# Shaping a nanobody against a YbjN domain-containing protein

Target, a YbjN domain-containing protein from Terriglobia (possibly one domain of it): MKRLTLGVLLLLFLSVWGRSQECTSKVQGFLDHSGYAIKVLTPCQSWMATDVLSVPKGDGLSGVMLFAEGDDFVIVGTVIRTKAKLNLSSDLLDKLMHFNDDLTFVKVGIDRKGDLFIREELRADTVTAEQFKDSVKRIIAGSNKVYATLSE

Starting nanobody (VHH): EVQLVESGGGLVQAGGSLRLSCAASGRTFSIYAMGWFRQAPGKERTFVARIRWDSGITYYADSVKGRFTISRDNAKNTVYLQMNSLKPEDTAIYYCAARLREGLIEFKDYWGQGTQVTVSS

Computed backbone of the complex, before any changes:
């Protein structure tokens, strides 16, 4: 059984970049009341849940719901397909661009690692538990649509 | 991979002013935030100021609030630090930093070589 090797993502930059030394996290609070099976990746900064998405779990972080909290934004999202498993075509790219027109609040794209993602960014200073739950629902629904398109 | 080049350091008398510049090149489209840090001799590097690249939201260390101003020119991929009312305790090597988005929840920090600011009494 291969251990999932996670790139440690360092929103620790926040503490170096002038944030409080004491860790206080809205996202941790939202997740504590969510009922999801949560694994903390970096305290107060990033988390994963494996029991939220209905798509097949792939390699790396594919098929796993991810959360991050920075000073400006909260991130809710998932990797739909890693670069190694992704076959980009002009037809697929056209469909992905249309998803960005069709979907509300979320974005779909290829990150710098070449991974296909869907994510939403919420304002950290104003986000509520209700808005956070709604974002999770949008990512679930959006990921199902993108996954279905990849299967065509 | 981003390269950062600081300029504008030097010697200045207490009460004076100095403006630092930091030009970014390379994958500048991915810049999430830029900032300034400083390190006095024998001390740890400490935060001075940061600016969120797209929104322009700024944050300052308490020790420089009201005296220092961070700003940006997105067209030139350059961040500035205007330092007014300088004090001898502002003497340090000033480092420019950039935080770039790498993946869904991954960021990477890049650092300049530093520029010396010396404030004489």
């Amino acid at each position: 059984m291969k251990r999932l090797t996670l790139g440690v993502l360092l929103l620790l930059f926040l503490s170096v970049w002038g944030r409080s030394q004491e860790c206080t996290s809205k996202v941790q609070g939202f997740l504590d009341h969510s009922g999801y099976a949560i694994k903390v990746l970096t305290p107060c900064q990033s988390w994963m849940a494996t029991d939220v998405l209905s798509v097949p779990k792939g390699d790396g972080l594919s098929g796993v719901m991810l959360f991050a909290e920075g000073d400006d934004f909260v991130i809710v999202g998932t990797v739909i397909r890693t670069k190694a498993k992704l076959n980009l075509s002009s037809d697929l790219l056209d469909k992905l661009m249309h998803f960005n027109d069709d979907l509300t609040f979320v974005k779909v794209g290829i990150d710098r690692k070449g991974d296909l993602f869907i994510r939403e960014e919420l304002r950290a200073d104003t986000v509520t538990a209700e808005q956070f739950k709604d974002s999770v629902k949008r990512i679930i629904a959006g990921s199902n649509k993108v996954y279905a398109t990849l299967s065509e | 991979e981003v390269q950062l080049v600081e300029s504008g350091g030097g010697l200045v008398q207490a009460g004076g002013s100095l403006r630092l510049s930091c030009a970014a090149s390379g994958r500048t489209f991915s810049i999430y935030a830029m900032g300034w840090f400083r390190q006095a001799p024998g001390k740890e590097r400490t935060f001075v100021a940061r600016i969120r690249w797209d929104s322009g939201i700024t944050y300052y260390a308490d020790s420089v609030k009201g005296r220092f101003t961070i700003s940006r020119d997105n067209a030139k991929n350059t961040v500035y630090l205007q330092m007014n009312s300088l004090k001898p305790e502002d003497t340090a090597i000033y480092y420019c930093a950039a935080r770039l988005r790498e993946g869904l929840i991954e960021f990477k920090d890049y650092w300049g070589q530093g520029t010396q600011v010396t404030v004489s009494s």

The site combined a helical stretch and loop around target W17, a hydrophobic strand surface including target L66, I75 and F117, and charged loops bearing target D71, D72, R112 and K113. The binder's framework and CDR3 surrounded the tryptophan, CDR2 met the aspartates, and CDR3 also covered the strands.

All structures and binding outcomes here were computed, not measured. Each candidate was built on and compared with the template, the best design so far. Numbering is sequential along each chain and follows no antibody scheme.

## 1. Y32P

Under Y32P, the binder's predicted affinity stayed about level. The CDR1 tyrosine had only grazed target D71, D72 and F73, and proline made no lasting contact, so there was probably little to lose. Elsewhere, binder R50 gained a salt bridge to target D72. The starting design remained the template.

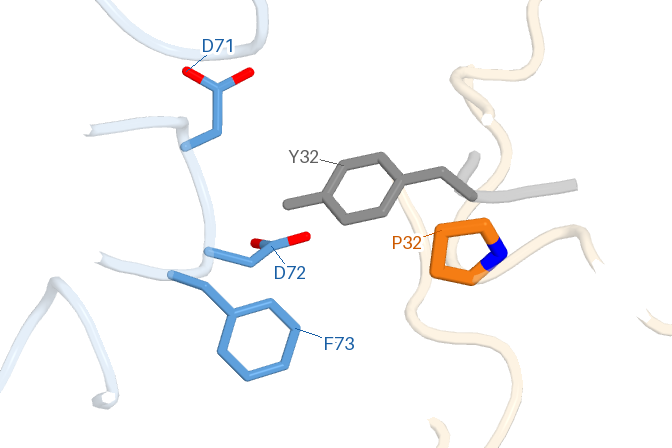
Y32P beside target D71, D72 and F73, with the old side chain gray, the new one orange and target residues blue. Here and below, any dashes link polar atoms that lie close in one sampled model; a bond that most other predictions lack is treated as absent in the text.

## 2. E102Y

The modelled interaction of the E102Y candidate kept roughly the template's strength. This CDR3 glutamate had hydrogen-bonded to target R112 backbone to backbone, which requires no particular side chain. Tyrosine retained that bond, added another to target K113 and rested against both residues. Binder R101 lost its packing with target R119, perhaps offsetting these gains, and the substitution was dropped.

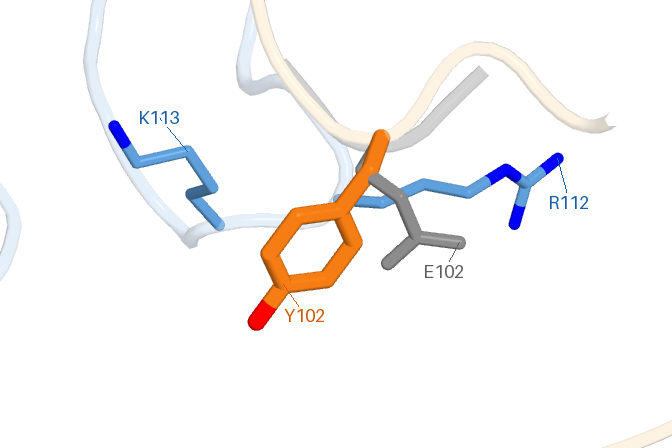
E102Y with target R112 and K113.

## 3. I105W

Introducing I105W decreased predicted affinity for the target. The CDR3 isoleucine had nestled against target L66 and A68, whereas the tryptophan candidate could not be placed reliably. An indole ring may be too bulky for this hydrophobic spot, although there were no dependable contacts to confirm it. The template kept I105.

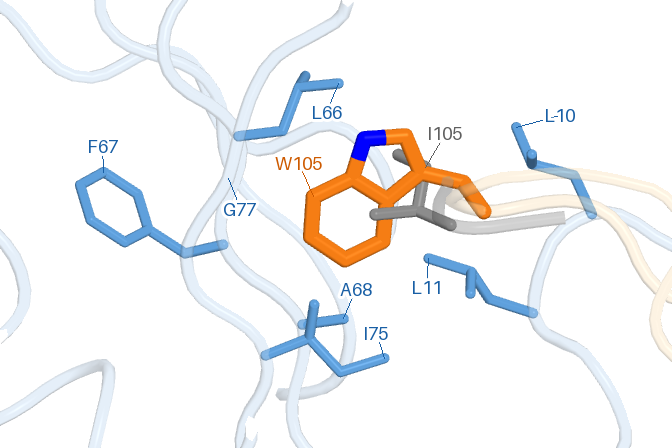
I105W among target residues including L66, A68 and I75.

## 4. E102D

For candidate E102D, computed affinity was similar to the template's. The shorter aspartate lost the backbone bond to target R112 and only brushed that residue and its neighbor K113. Binder Y32 gained contacts with target D72 and F73, while binder R52 lost its packing against F73. Together with E102Y, this suggested that position 102 was tolerant. The template stood.

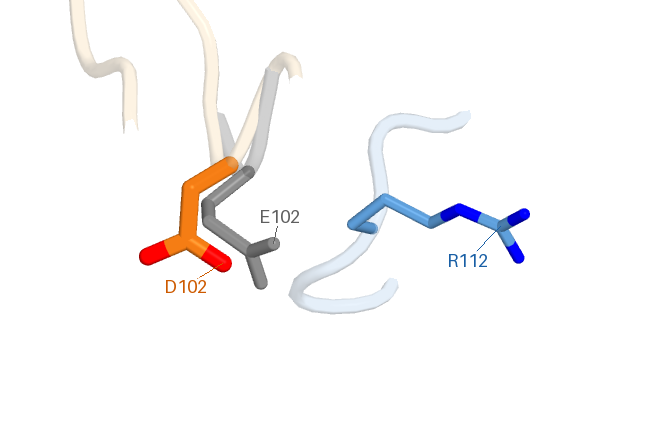
E102D next to target R112.

## 5. R27A+Y59P+E106D

Expected affinity after R27A+Y59P+E106D was essentially unchanged. In CDR1, alanine removed both packing and a close approach of like charges at target R112. In CDR2, proline gave up the tyrosine's hydrogen bond and packing with target G18. In CDR3, aspartate preserved the salt bridge to target K113. These effects may have been small or may have cancelled, and none of the substitutions was retained.

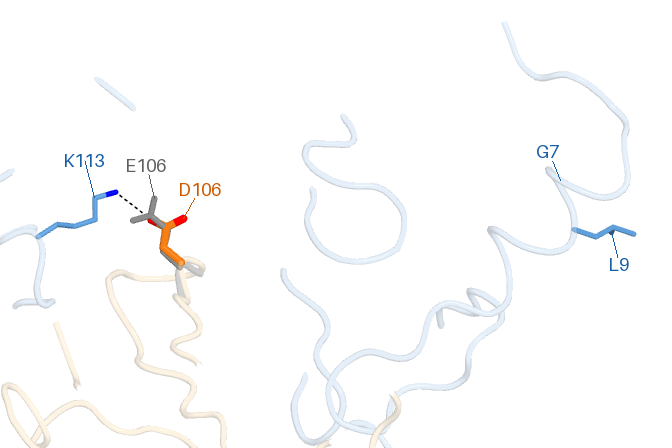
E106D with target G7, L9 and K113.

## 6. L104F

With L104F, the complex was predicted to form about as readily as before. The CDR3 leucine had lain across target L66, G77, T78, F117 and R119. Phenylalanine covered the same patch, reached target V79, and added backbone hydrogen bonds with target D111 and R119. The surface apparently accepted either hydrophobic side chain, and extra contacts brought no clear benefit. Leucine stayed.

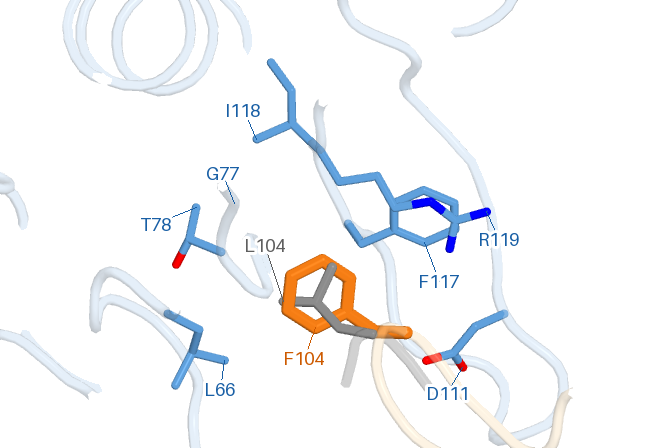
L104F against target residues including L66, D111, F117 and R119.

## 7. R99D+L104F+I105L

Under R99D+L104F+I105L, all in CDR3, predicted affinity moved downward. Binder R99 had touched target F13 and W17, but aspartate reached only W17. Binder F104 again covered the strands, while L105 kept target L66 and traded target A68 for L10 and I75. The binder also shifted, losing packing at target G18.

Since L104F alone had been neutral, suspicion fell on the charge reversal at 99 or the altered branching at 105, which could not be separated. The template was kept.

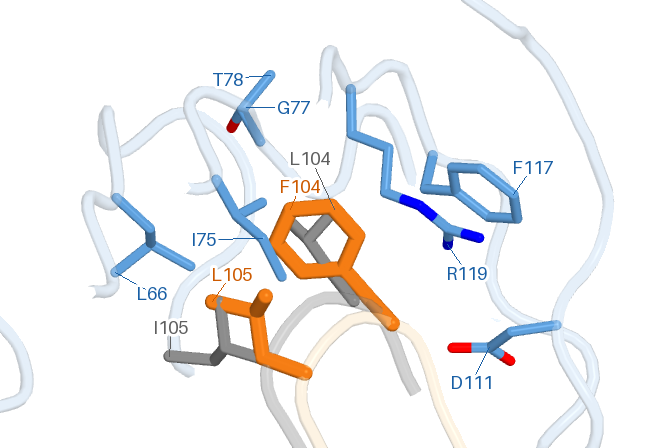
L104F+I105L with target residues including L66, I75, F117 and R119.

## 8. G35L

The G35L candidate's interaction was modelled as about equal in strength to the template's. This CDR1 glycine had been in marginal contact with target W17, and leucine found no consistent partner. The binder moved, and its framework residues F37 and F47 came off that tryptophan. The contacts did not explain why this cost so little. G35L was not adopted.

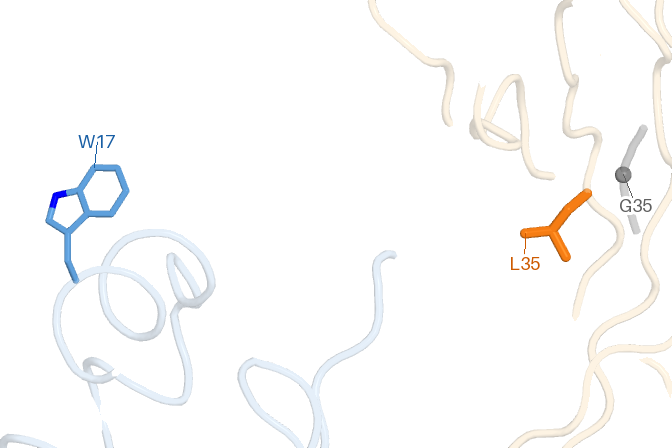
G35L near target W17.

## 9. F29G

Introducing F29G increased the binder's predicted affinity. The CDR1 phenylalanine had scarcely reached target R112, whereas glycine made a backbone hydrogen bond to it. Binder S30 now packed against that arginine, and binder R27 no longer held a positive charge near it. Binder Y32 replaced binder R52 against target F73, and binder I105 reached target I75.

Glycine's flexibility plausibly let the loop settle more favorably. This candidate became the template.

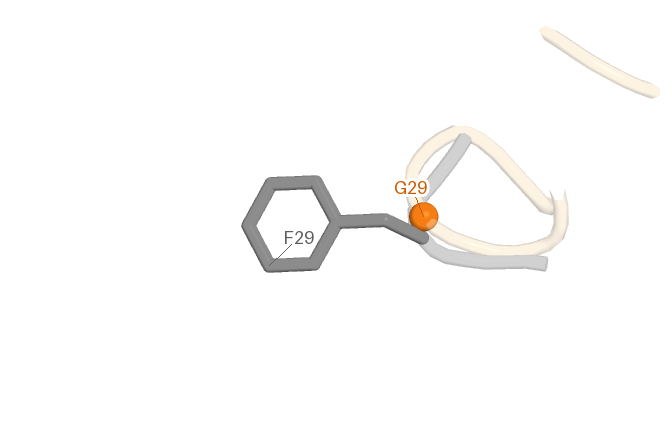
F29G, with the old binder superimposed on the new pose.

## 10. S30V+R50L+L104G

For S30V+R50L+L104G, computed affinity was far lower than the template's, and no trustworthy binding arrangement emerged. In the template, binder S30 had leaned on target R112, binder R50 had formed salt bridges with target D71 and D72, and binder L104 had covered the hydrophobic strands.

Leucine cannot form salt bridges and glycine has no side chain to bury, so two anchors were probably lost together. No single substitution could be blamed, and all were discarded.

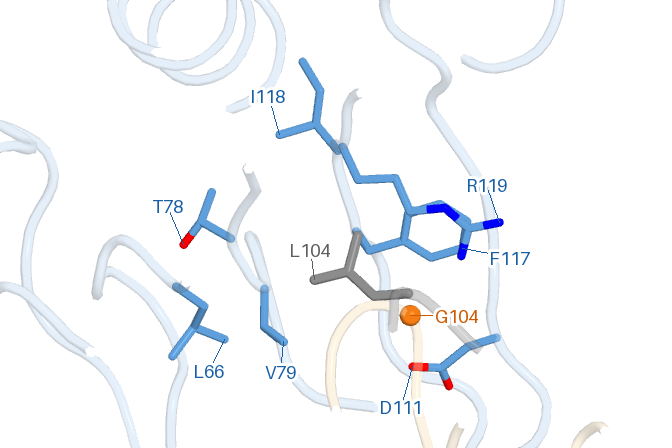
L104G with target residues including L66, V79, F117 and R119.

## 11. G103K

Predicted affinity after G103K was sharply reduced. The CDR3 glycine had lightly touched target D111 and K113. Lysine lay against target K113, whose salt bridge switched from binder E106 to binder E102, and binder L104 lost contact with target V79. Adding a side chain seemed to disturb the loop beside its hydrophobic anchor. The template was unchanged.

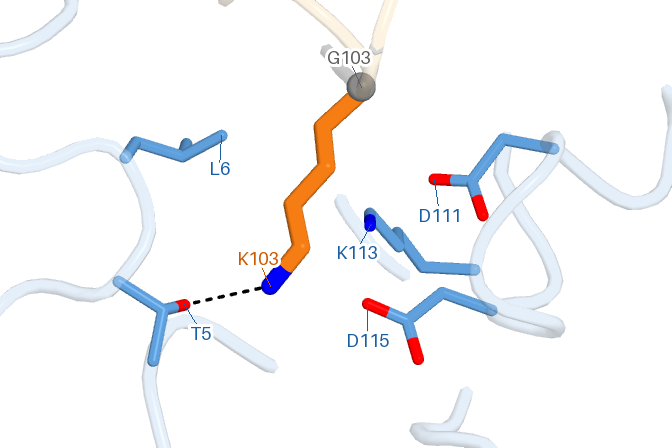
G103K near target residues including D111, K113 and D115, with the old binder overlaid on the new pose.

## 12. G103E

With G103E, the complex was expected to form much less readily. Glutamate could in principle have paired with target K113, which glycine had skimmed, but the candidate had no reliable placement. Because both charges fared badly here, limited room or a backbone shape peculiar to glycine was a likelier explanation than charge. Binder G103 stayed.

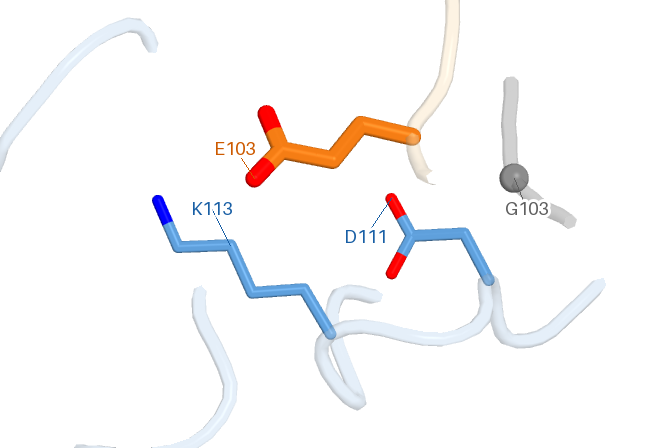
G103E beside target D111 and K113.

## 13. S30E+R50K+R101Y

Under S30E+R50K+R101Y, modelled affinity fell steeply. Binder E30 still packed against target R112. Binder K50 gained a hydrogen bond and packing with target W17, but bridged only to target D71, where arginine's broad guanidinium group had engaged D72 as well. In CDR3, Y101 gave up a salt bridge to target E121 and its contact with target R119, merely grazing target R112.

The lost ion pairs were a plausible cause, though no substitution was isolated. None was carried forward.

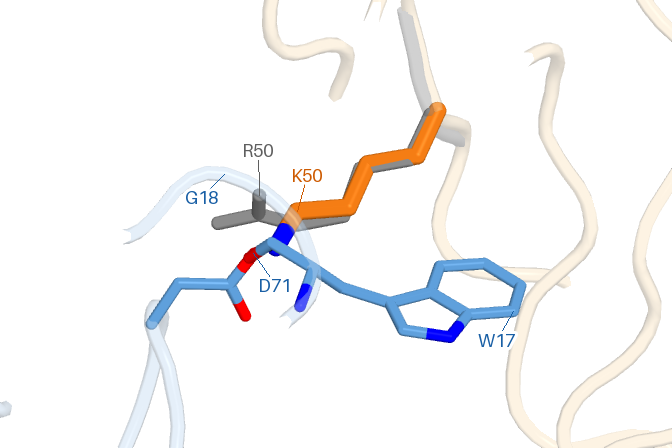
R50K with target W17, G18 and D71, the old binder overlaid on the new pose.

## 14. Y32F

The predicted interaction of the Y32F candidate gained strength over the template. Both rings packed against target F73, so the contacts did not explain the gain. Removing the hydroxyl may have made the ring cheaper to bury. Proline had been neutral here, but that was before F29G, when the template's ring hardly met the target. Y32F joined the template.

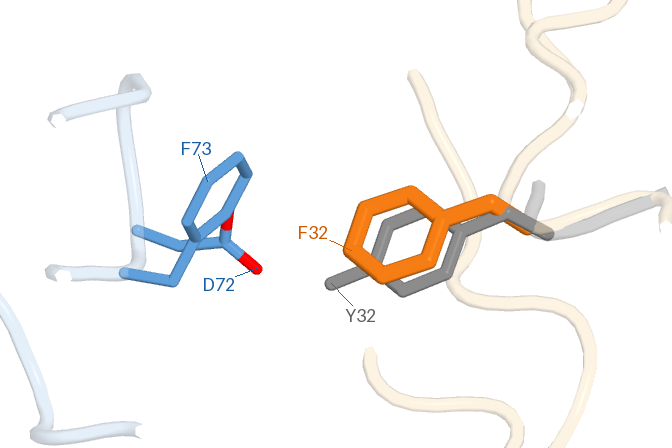
Y32F beside target D72 and F73.

## 15. A33D+S55T+R99K

Introducing A33D+S55T+R99K raised computed affinity. Binder positions 33 in CDR1 and 99 in CDR3 touched target W17 both before and after, while position 55 in CDR2 stayed out of regular contact. Binder F107 gained packing with target L14.

That added hydrophobic contact may have helped, but binder D33 also sat near the like-charged target D71, so the contacts gave only a partial explanation. All three substitutions were kept, with none individually credited.

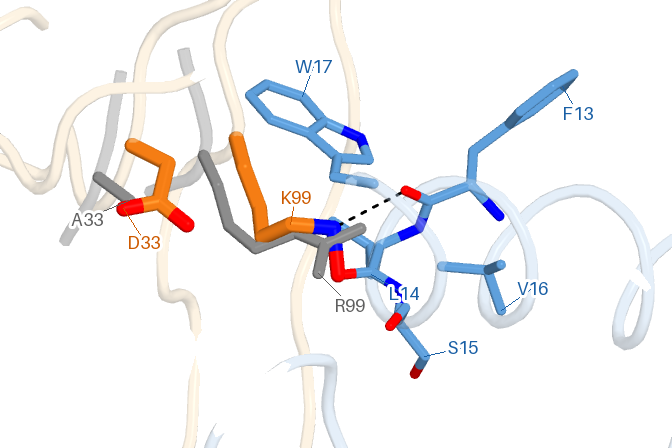
A33D+R99K beside the target stretch from F13 to W17.

## The final design

The best design carried F29G+Y32F+A33D+S55T+R99K. It was predicted to bind far better than the start, with moderate confidence in its modelled interface.

Final sequence: EVQLVESGGGLVQAGGSLRLSCAASGRTGSIFDMGWFRQAPGKERTFVARIRWDTGITYYADSVKGRFTISRDNAKNTVYLQMNSLKPEDTAIYYCAAKLREGLIEFKDYWGQGTQVTVSS

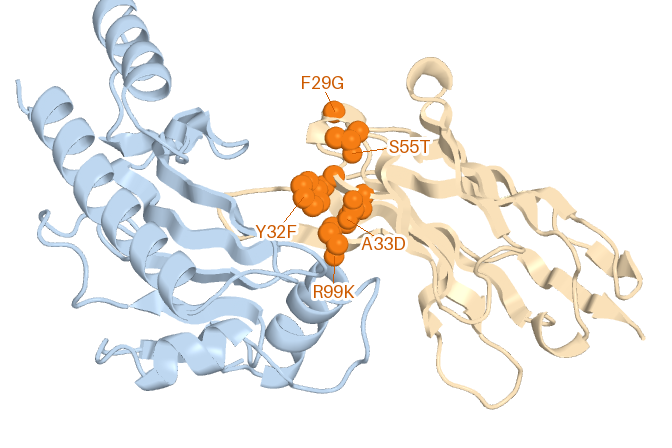
The final complex, with the target pale blue, the binder pale orange and side chains that differ from the start as orange spheres.

## What this target wants from a binder

The predictions favored a hydrophobic CDR3 over the target's strands: leucine or phenylalanine at binder 104, isoleucine at 105, and F107 reaching target L14, F73 and I75. Target W17 was enclosed by binder D33, F37, F47, A97, K99 and D109. Among the charged contacts, the favored design kept binder R50 and R52 at the target's D71 and D72 loop, binder R101 at target E121, and an acid at binder 106 facing target K113. In CDR1, the predictions preferred glycine at 29 and phenylalanine at 32, whereas position 102 in CDR3 allowed variety.

The predictions argued against replacing binder G103 with either charge or enlarging I105 to tryptophan. Less directly, because the evidence came from combined substitutions, they discouraged removing the side chain at binder 104, making 99 acidic, or replacing S30, R50 or R101.